# Fitting a nanobody to a hydrophobic patch with a polar rim

A site that mixes exposed hydrocarbon with charged groups poses two problems at once. A binder must cover the nonpolar surface with side chains of matching shape, while offering partners to any polar groups it takes away from water. Our example is the alpha subunit of acetyl-CoA--acetoacetyl-CoA transferase from Paracoccaceae, and the binder is a nanobody of 121 residues. All structures and binding outcomes here come from computation, and none has been measured.

Target sequence: MKGALRPEAAAELIPEGASLMIGGFMGVGTPERMIDALVARGVGGLTVIANDTAMPGRGIGKLISSGQVARVIASHIGLNPETQAQMIAGRIACELVPQGTLVERIRAGGMGLGGVLTPTGLGTEVEIGKQTVEVEGRRFLVETPLKADFALIGAWQADYIGNLAYLLTAHNFNPVMALAGHTVIAEPESIVPVGVIPPDAVKTPGVLVDHLLIRAQ

Starting nanobody: QVQLVESGGGLVQAGGSLRLSCAASGFTFIFNIMAWYRQAPGKEREWVAAIDTFSDKIRYADSVKGRFTISRDNAKNTVYLQMNSLKPEDTAVYYCNVYIFYWDGNIDYYWGQGTQVTVSA

Predicted complex (target, then binder):
Amino acid sequence: MKGALRPEAAAELIPEGASLMIGGFMGVGTPERMIDALVARGVGGLTVIANDTAMPGRGIGKLISSGQVARVIASHIGLNPETQAQMIAGRIACELVPQGTLVERIRAGGMGLGGVLTPTGLGTEVEIGKQTVEVEGRRFLVETPLKADFALIGAWQADYIGNLAYLLTAHNFNPVMALAGHTVIAEPESIVPVGVIPPDAVKTPGVLVDHLLIRAQ
Amino acid sequence: QVQLVESGGGLVQAGGSLRLSCAASGFTFIFNIMAWYRQAPGKEREWVAAIDTFSDKIRYADSVKGRFTISRDNAKNTVYLQMNSLKPEDTAVYYCNVYIFYWDGNIDYYWGQGTQVTVSA
Repeated sequence: MKGALRPEAAAELIPEGASLMIGGFMGVGTPERMIDALVARGVGGLTVIANDTAMPGRGIGKLISSGQVARVIASHIGLNPETQAQMIAGRIACELVPQGTLVERIRAGGMGLGGVLTPTGLGTEVEIGKQTVEVEGRRFLVETPLKADFALIGAWQADYIGNLAYLLTAHNFNPVMALAGHTVIAEPESIVPVGVIPPDAVKTPGVLVDHLLIRAQ
Repeated sequence: QVQLVESGGGLVQAGGSLRLSCAASGFTFIFNIMAWYRQAPGKEREWVAAIDTFSDKIRYADSVKGRFTISRDNAKNTVYLQMNSLKPEDTAVYYCNVYIFYWDGNIDYYWGQGTQVTVSA
């Protein structure tokens, strides 16, 4: 079985100050057992790259509540007043990135591209401090790629060699984050024999996955 | 049409070394992961090593760590497997494989025909 780890053993891989891409969208497709293990370990100074920081007491919000996060790169933090409070107090550095831009920066990081050109954010605060270029008479912002030390991925099914399938709405950021993390830890709801997941249903090939999270026992 | 051609297999005594090559064609300037797999008689095909386009993410199976080194030369579109301290249990057909990642999220994969490695006691 592909590099299988219990949640607490997986948490031991993540050092102080690590950068983490954490899958999910407003709690859907979130690797909850991995997050709980990180909270229990208490490793600090983390950078979290995610769509959102969830709500207090849920998903990524647990890492915010515990004080383990020093930096957030996300599309919004509006659901979590603790993230907002810590940002105002200077305890968390927040970079807000338009959602589509965040996805494409992660994909570019995972695919080895130097960035993306987008009209999103032109004429807004998103443009401040960024390079612009003109292509065929139209202006674009240059958005830089994102990579992370770890990608923590929520999946529906994994097989023994690490192929991943997702349920529709849980697909979200998980596949692109699996490309962009140096070490990929996948948390499947179930693990099945090789061949059970049809080839067309594999959305993350096992070659990208370093560890499968098994249930704590 | 993507083609992968392995070479460098052969017969070697235990403790010896071989270098496998896989020449790839039919794709350029696209993100990919190249990998080596092996299949011993009567066993399932198993993963050995993988390397991304930029040699940033390099991975090995536990059974070969410290003995095998994967590398690539993008100018030649070729991946290599340097196999040192060979053991009889390394005897297998070694296959080259590539995963091609398209911008739209589609993933294609291709296999070579394989090259035989035989390690005698």

Numbering is sequential along each chain and follows no antibody scheme. Each round makes replacements in the template, the best design so far.

In the starting model, binder F31 and I33 in CDR1 rest on target M111 and on target V207 and L208, respectively. In CDR3, binder F101 covers target L179, P205 and L208, with binder Y99, W103 and I107 extending the footprint. CDR2 meets the rim, where binder D56 and R59 form salt bridges with target K147 and D210.

## The aromatic residues around target M111 and P205

Round 1 tries F31Y+F101G, after which the predicted affinity is far lower. In the template, binder F31 lies against target M111 and binder F101 against target L179, P205 and L208. The variant cannot be placed reliably, so its contacts are unknown. Glycine removes a whole ring from the patch, a plausible cause, though the added hydroxyl at 31 may contribute.

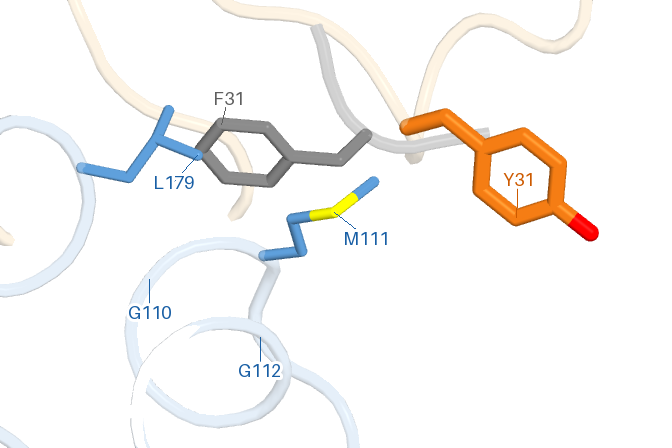
F31Y overlaid on the earlier pose, with the old side chain gray, the new one orange, and target G110, M111, G112 and L179 blue. These views use one predicted model apiece and draw its polar contacts as dashes; a bond that most other predictions lack is treated as absent in the text.

Following F31V+F54W in round 2, the modelled complex is about equally stable. Valine still reaches target M111, and tryptophan extends from target G112 onto M111, perhaps compensating for the smaller residue at 31. Binder K57 trades its hydrogen bond to the backbone of target G181 for a salt bridge with target D210. Neither replacement is kept.

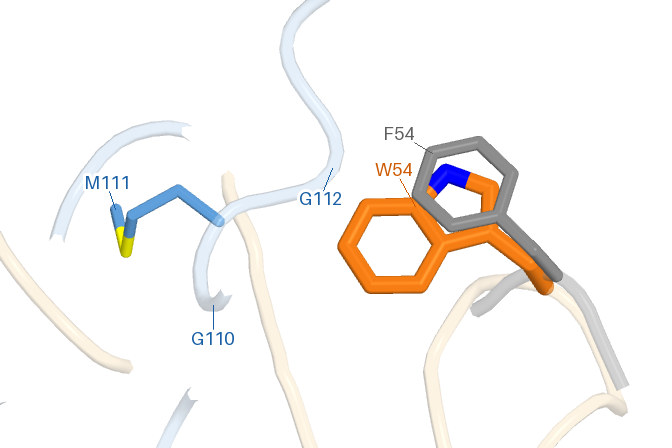
F54W beside target G110, M111 and G112.

Round 3 assesses W103K+I107P, and the binder is predicted to underperform the template by a wide margin. Binder W103 had covered target R107, M111 and L113, and binder I107 had met target P205; now no dependable pose emerges. Lysine near the target's arginine may be repelled, and proline may distort the loop.

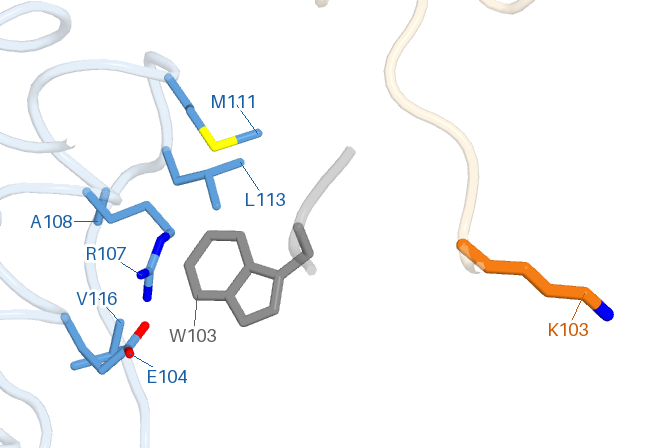
W103K overlaid on the earlier pose, near target E104, R107, M111 and L113.

For F31L+Y102L in round 4, the computed verdict is greatly weakened binding. Binder F31 had touched target M111, whereas binder Y102 had no steady partner, and the variant's placement is uncertain. Since the smaller valine was tolerated at 31 in round 2, the contacts do not explain this loss.

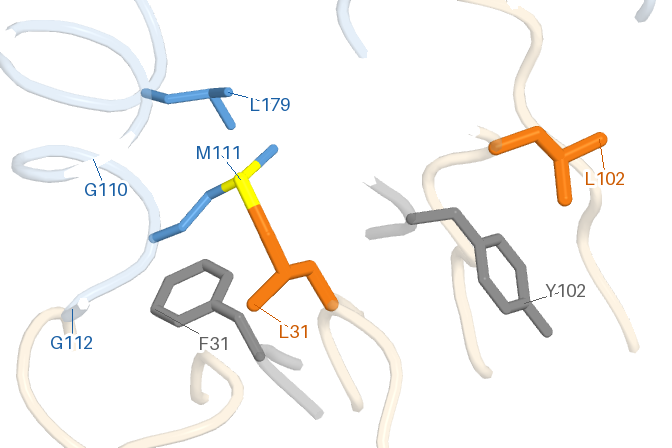
F31L+Y102L with target G110, M111, G112 and L179.

After F31Y+F101S in round 5, the expected affinity is far lower, with no trustworthy model of the complex. Serine, like glycine, probably cannot replace the ring that covered target L179, P205 and L208. Both replacements come paired with F31Y beside target M111, however, so the blame cannot be divided.

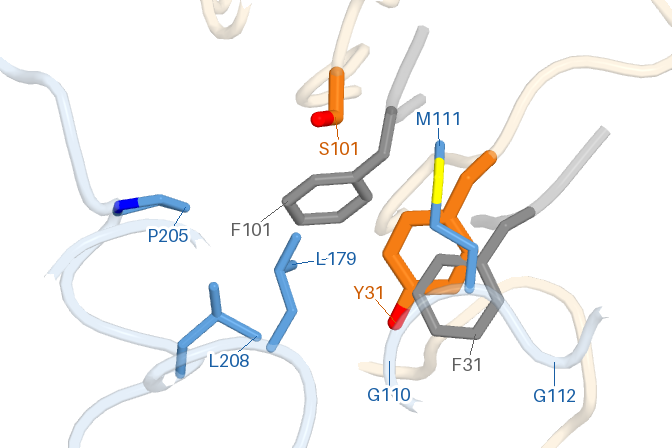
F31Y+F101S with target M111, L179, P205 and L208.

Following Y99S+W103Y in round 6, the complex is predicted to be about as stable as before. Binder S99 keeps target P205 but gives up target V207, which binder Y37 now meets. Binder Y103 keeps target R107, leaves target M111 and L113, and hydrogen-bonds to target E104. Binder I107 also moves from target P205 to K203, and binder R59 reaches target L208. Gains seem to offset losses, and the template stays.

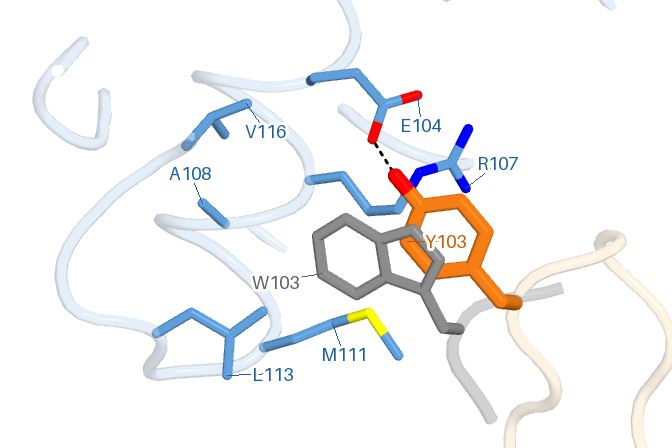
W103Y among target E104, R107, M111 and L113.

Round 7 assesses Y99K+F101G, and the binder falls far short of the template in the prediction. The two original rings spanned target L179, P205, V207 and L208, and the variant finds no convincing position. A charge and a gap are both likely to be costly over such a nonpolar surface.

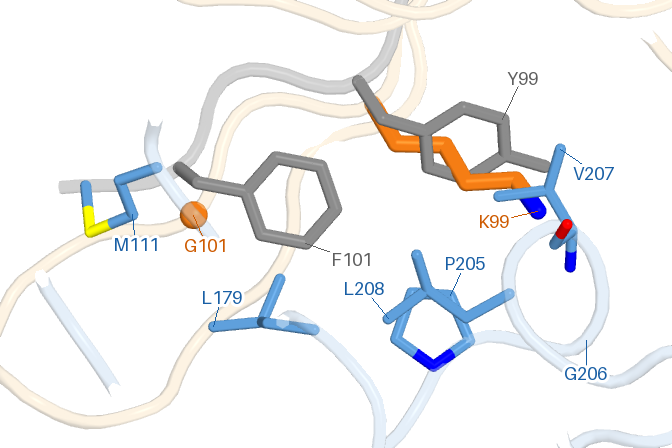
Y99K+F101G overlaid on the earlier pose, near target L179, P205, V207 and L208.

## CDR2 and the rim at target D210

For F31I+R59I in round 8, the model calls binding much weaker. The template's contacts were binder F31 on target M111 and binder R59 with target D210; the new ones cannot be determined. Isoleucine cannot form a salt bridge and may leave that carboxylate poorly solvated, although the change at 31 could also matter.

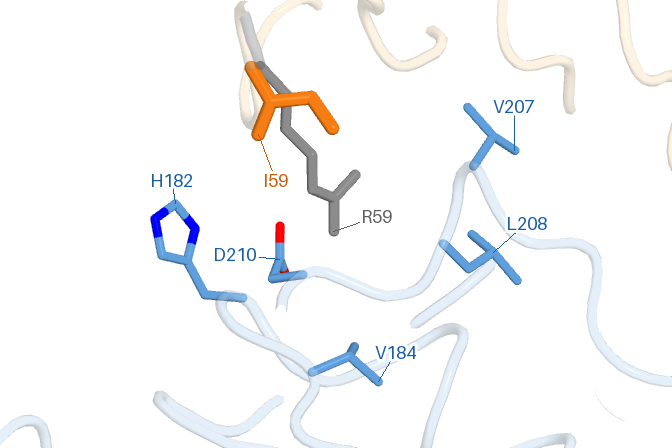
R59I overlaid on the earlier pose, near target V207, L208 and D210.

After K57Q+R59F in round 9, the predicted affinity is far lower and the pose is unresolved. Binder K57 had hydrogen-bonded to the backbone of target G181, while binder R59 paired with target D210. Removing both positive charges and adding a nonpolar ring probably suits this polar edge poorly.

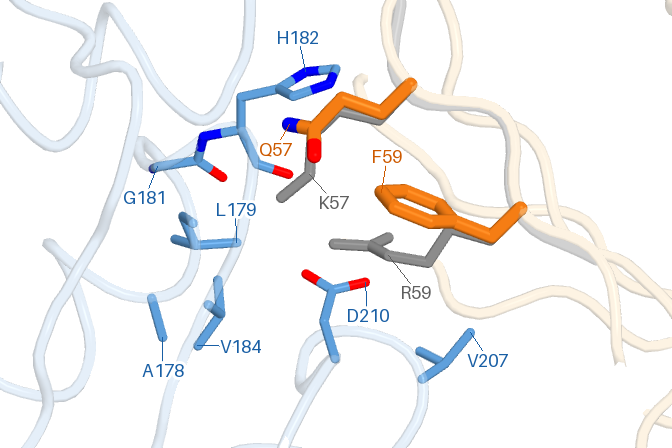
K57Q+R59F overlaid on the earlier pose, near target G181, H182 and D210.

## The centre of the patch at target L179 and L208

Following F101L+I107N in round 10, the computed complex is much less stable, with no reliable geometry. Both original residues touched target P205, and binder F101 also covered target L179 and L208. Leucine is hydrophobic but lacks the ring's broad face, and asparagine puts an amide where hydrocarbon was. Either could be responsible.

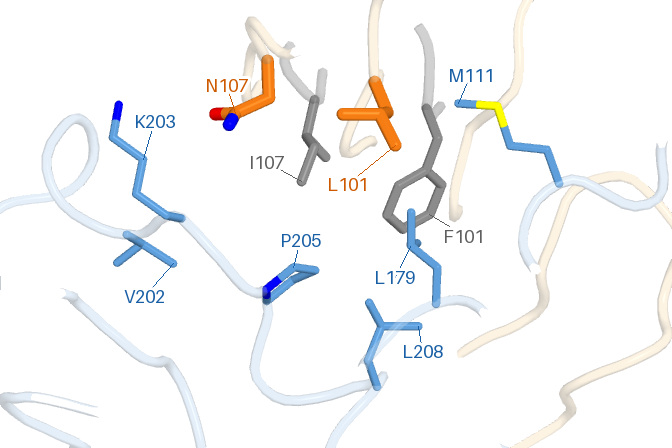
F101L+I107N with target L179, K203, P205 and L208.

Round 11 assesses F31W+I33W, and the binder is expected to perform far worse than the template. The original residues sat on target M111, V207 and L208, but the variant has no well-defined placement. Two bulky indoles may overcrowd this part of the interface.

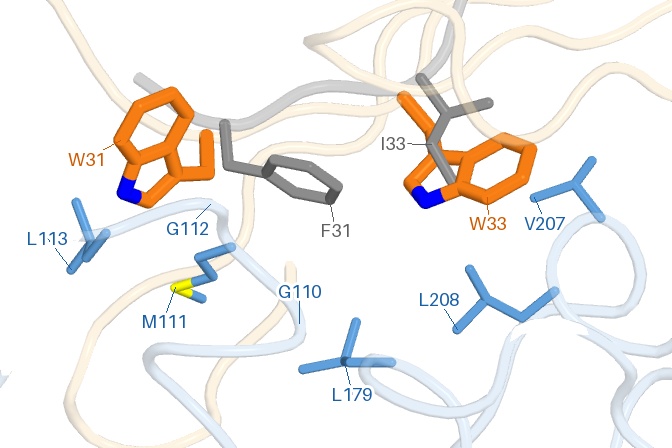
F31W+I33W with target M111, L179, V207 and L208.

For Y99T+F101Y in round 12, the prediction is weakened binding. Binder T99 keeps target P205 but loses V207. Binder Y101 holds target L179 and P205 while exchanging L208 for M111. Nearby, binder W103 loses target R107 and L113, although binder I107 gains target K203. The extra hydroxyl may displace the ring and disturb the loop, but its effect is not isolated.

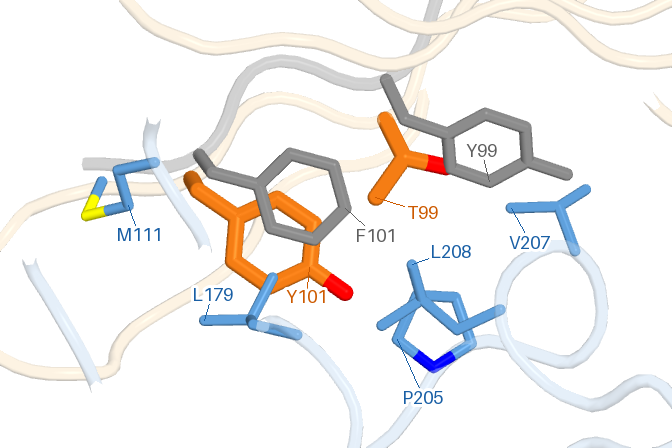
Y99T+F101Y with target M111, L179, P205, V207 and L208.

After D56S+F101V in round 13, the modelled affinity is lower. Serine gives up the salt bridge to target K147, and valine touches only target M111, leaving target L179, P205 and L208. Valine seems too short to span the patch, though the lost charge pair may also count. The starting design remains the template.

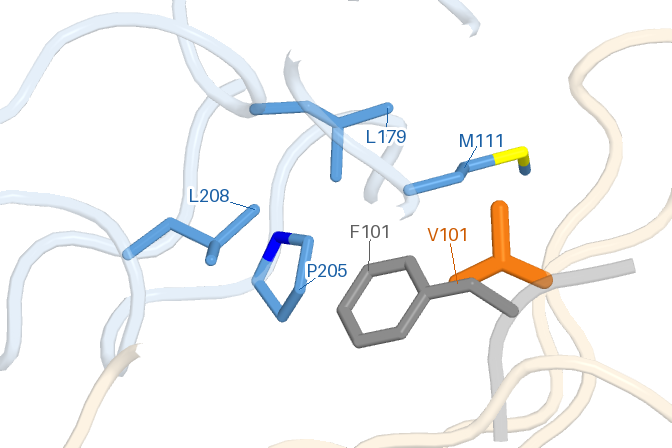
F101V with target M111, L179, P205 and L208.

## The surface from target P199 to L208

Following I33V+R59Q in round 14, the predicted complex is more stable. The pose shifts, and binder V33 adds target P205 to V207 and L208. Binder Q59 leaves target D210, lies against target K2 and V207, and hydrogen-bonds to the backbones of target I161 and V207. An amide can both donate and accept hydrogen bonds, which may explain the contrast with isoleucine and phenylalanine here.

The shift brings binder F31 onto target L208, binder W47 onto target I161, and binder K57 to the backbone of target H182. Binder Y99, F101 and I107 lose target V207, L208 and P205, respectively. Both replacements enter the template and share the credit.

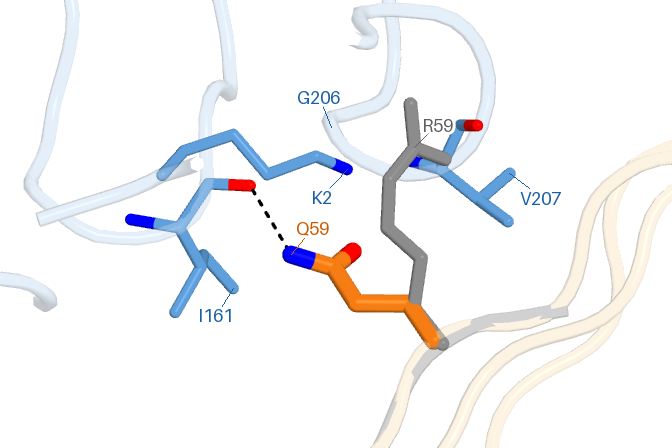
R59Q with the old binder overlaid on the new pose, near target K2, I161, G206 and V207.

Round 15 assesses V33I+T53S, and the binder is predicted to underperform the new template. Isoleucine touches target P205, V207 and L208 just as valine does, but binder F31 loses target L208. Binder position 53 has no steady partner either way. The smaller valine may let its neighbour settle closer, though an indirect effect of serine is possible.

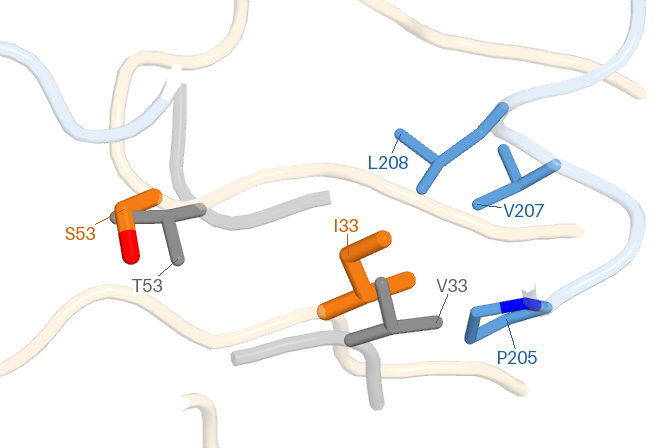
V33I+T53S with target P205, V207 and L208.

For I107L+Y109L in round 16, the computed verdict is improved binding. Binder position 107 stays on target K203, while binder position 109 keeps target P199 and leaves D200. Binder F101 regains target L208, suggesting that changes on the flank help CDR3 seat its central ring. Both leucines are carried forward.

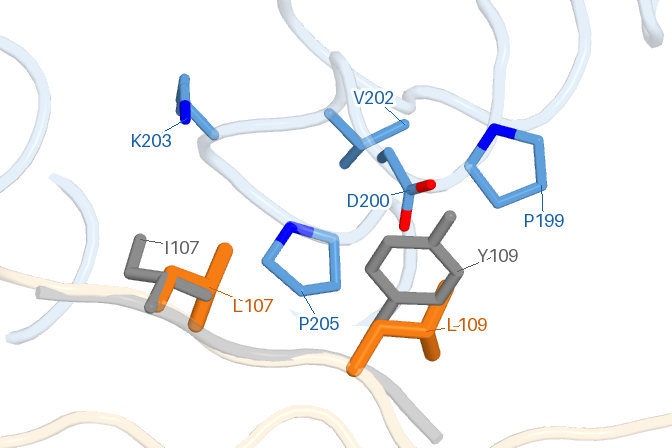
I107L+Y109L with target P199, D200, K203 and P205.

After F31M+V33M in round 17, the expected affinity is far lower. Binder F31 now spans target M111, L179 and L208 in the template, whereas methionine reaches only M111. Binder M33 retains valine's partners, and binder F54 loses target G112. A flexible chain may cover the patch less well than the ring, and added bulk at 33 may contribute.

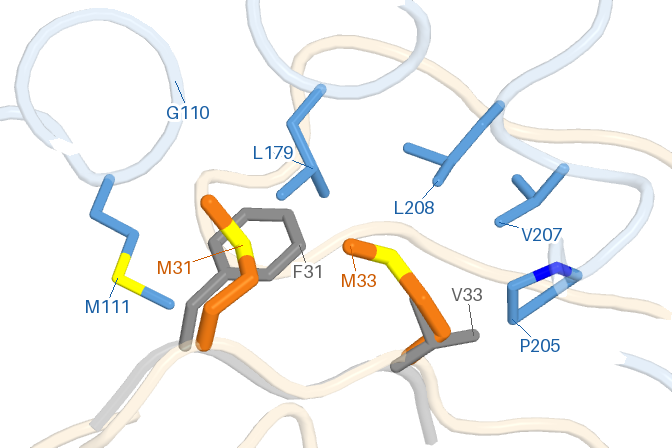
F31M+V33M with target M111, L179, P205, V207 and L208.

Following I51M+D52N in round 18, the modelled complex is more stable, and both replacements are kept. Binder positions 51 and 52 only graze target V207 and L208, before and after. Binder F101 gains target M111, while binder K57 loses its contact and backbone hydrogen bond with target L208. These contacts do not clearly explain the gain, though removing a charge beside nonpolar surface could help.

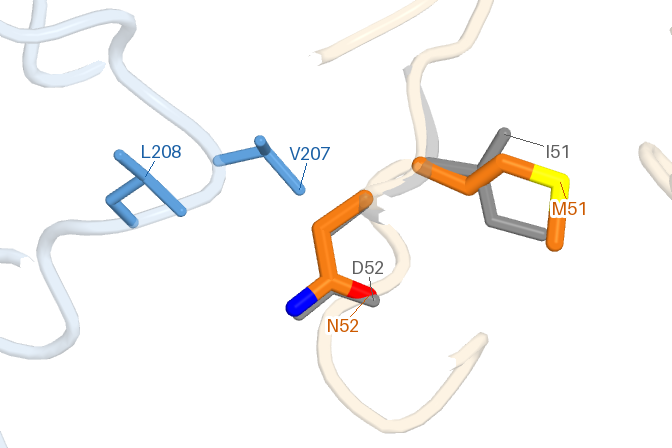
I51M+D52N with target V207 and L208.

## The interface as a whole

The best design carries I33V+I51M+D52N+R59Q+I107L+Y109L. It is predicted to bind far better than the starting nanobody, and its interface is modelled with confidence.

Final nanobody: QVQLVESGGGLVQAGGSLRLSCAASGFTFIFNVMAWYRQAPGKEREWVAAMNTFSDKIQYADSVKGRFTISRDNAKNTVYLQMNSLKPEDTAVYYCNVYIFYWDGNLDLYWGQGTQVTVSA

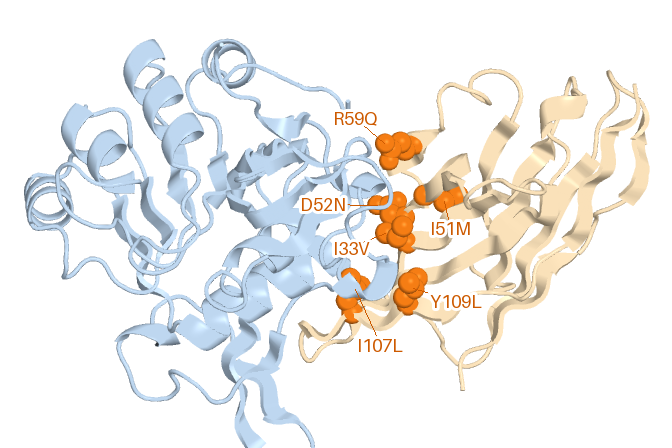
The final complex, with the target pale blue, the binder pale orange, and side chains that differ from the start as orange spheres.

The predictions favor a hydrophobic centre of well-matched size. Phenylalanines at binder positions 31 and 101 cover target M111, L179 and L208, with F101 also on target P205, and a small valine at binder position 33 fits against target P205, V207 and L208. Binder W103 covers target R107, M111 and L113, while binder Y99 and the leucines at 107 and 109 follow the target's stretch from P199 to P205.

At the rim, they favor polar side chains. Binder Q59 hydrogen-bonds to target K2 and to target backbone, and binder K57 pairs with target D210. Binder M51 and neutral N52 are favored together.

The predictions argue against replacing binder F101, since every variant that does so fares worse. They also discourage bulk at 33, nonpolar residues at 59, and lysine at 99 or 103. Binder positions 31, 54, 99 and 103 show some latitude in particular combinations. Because all replacements come in pairs, each preference for a single position remains an inference.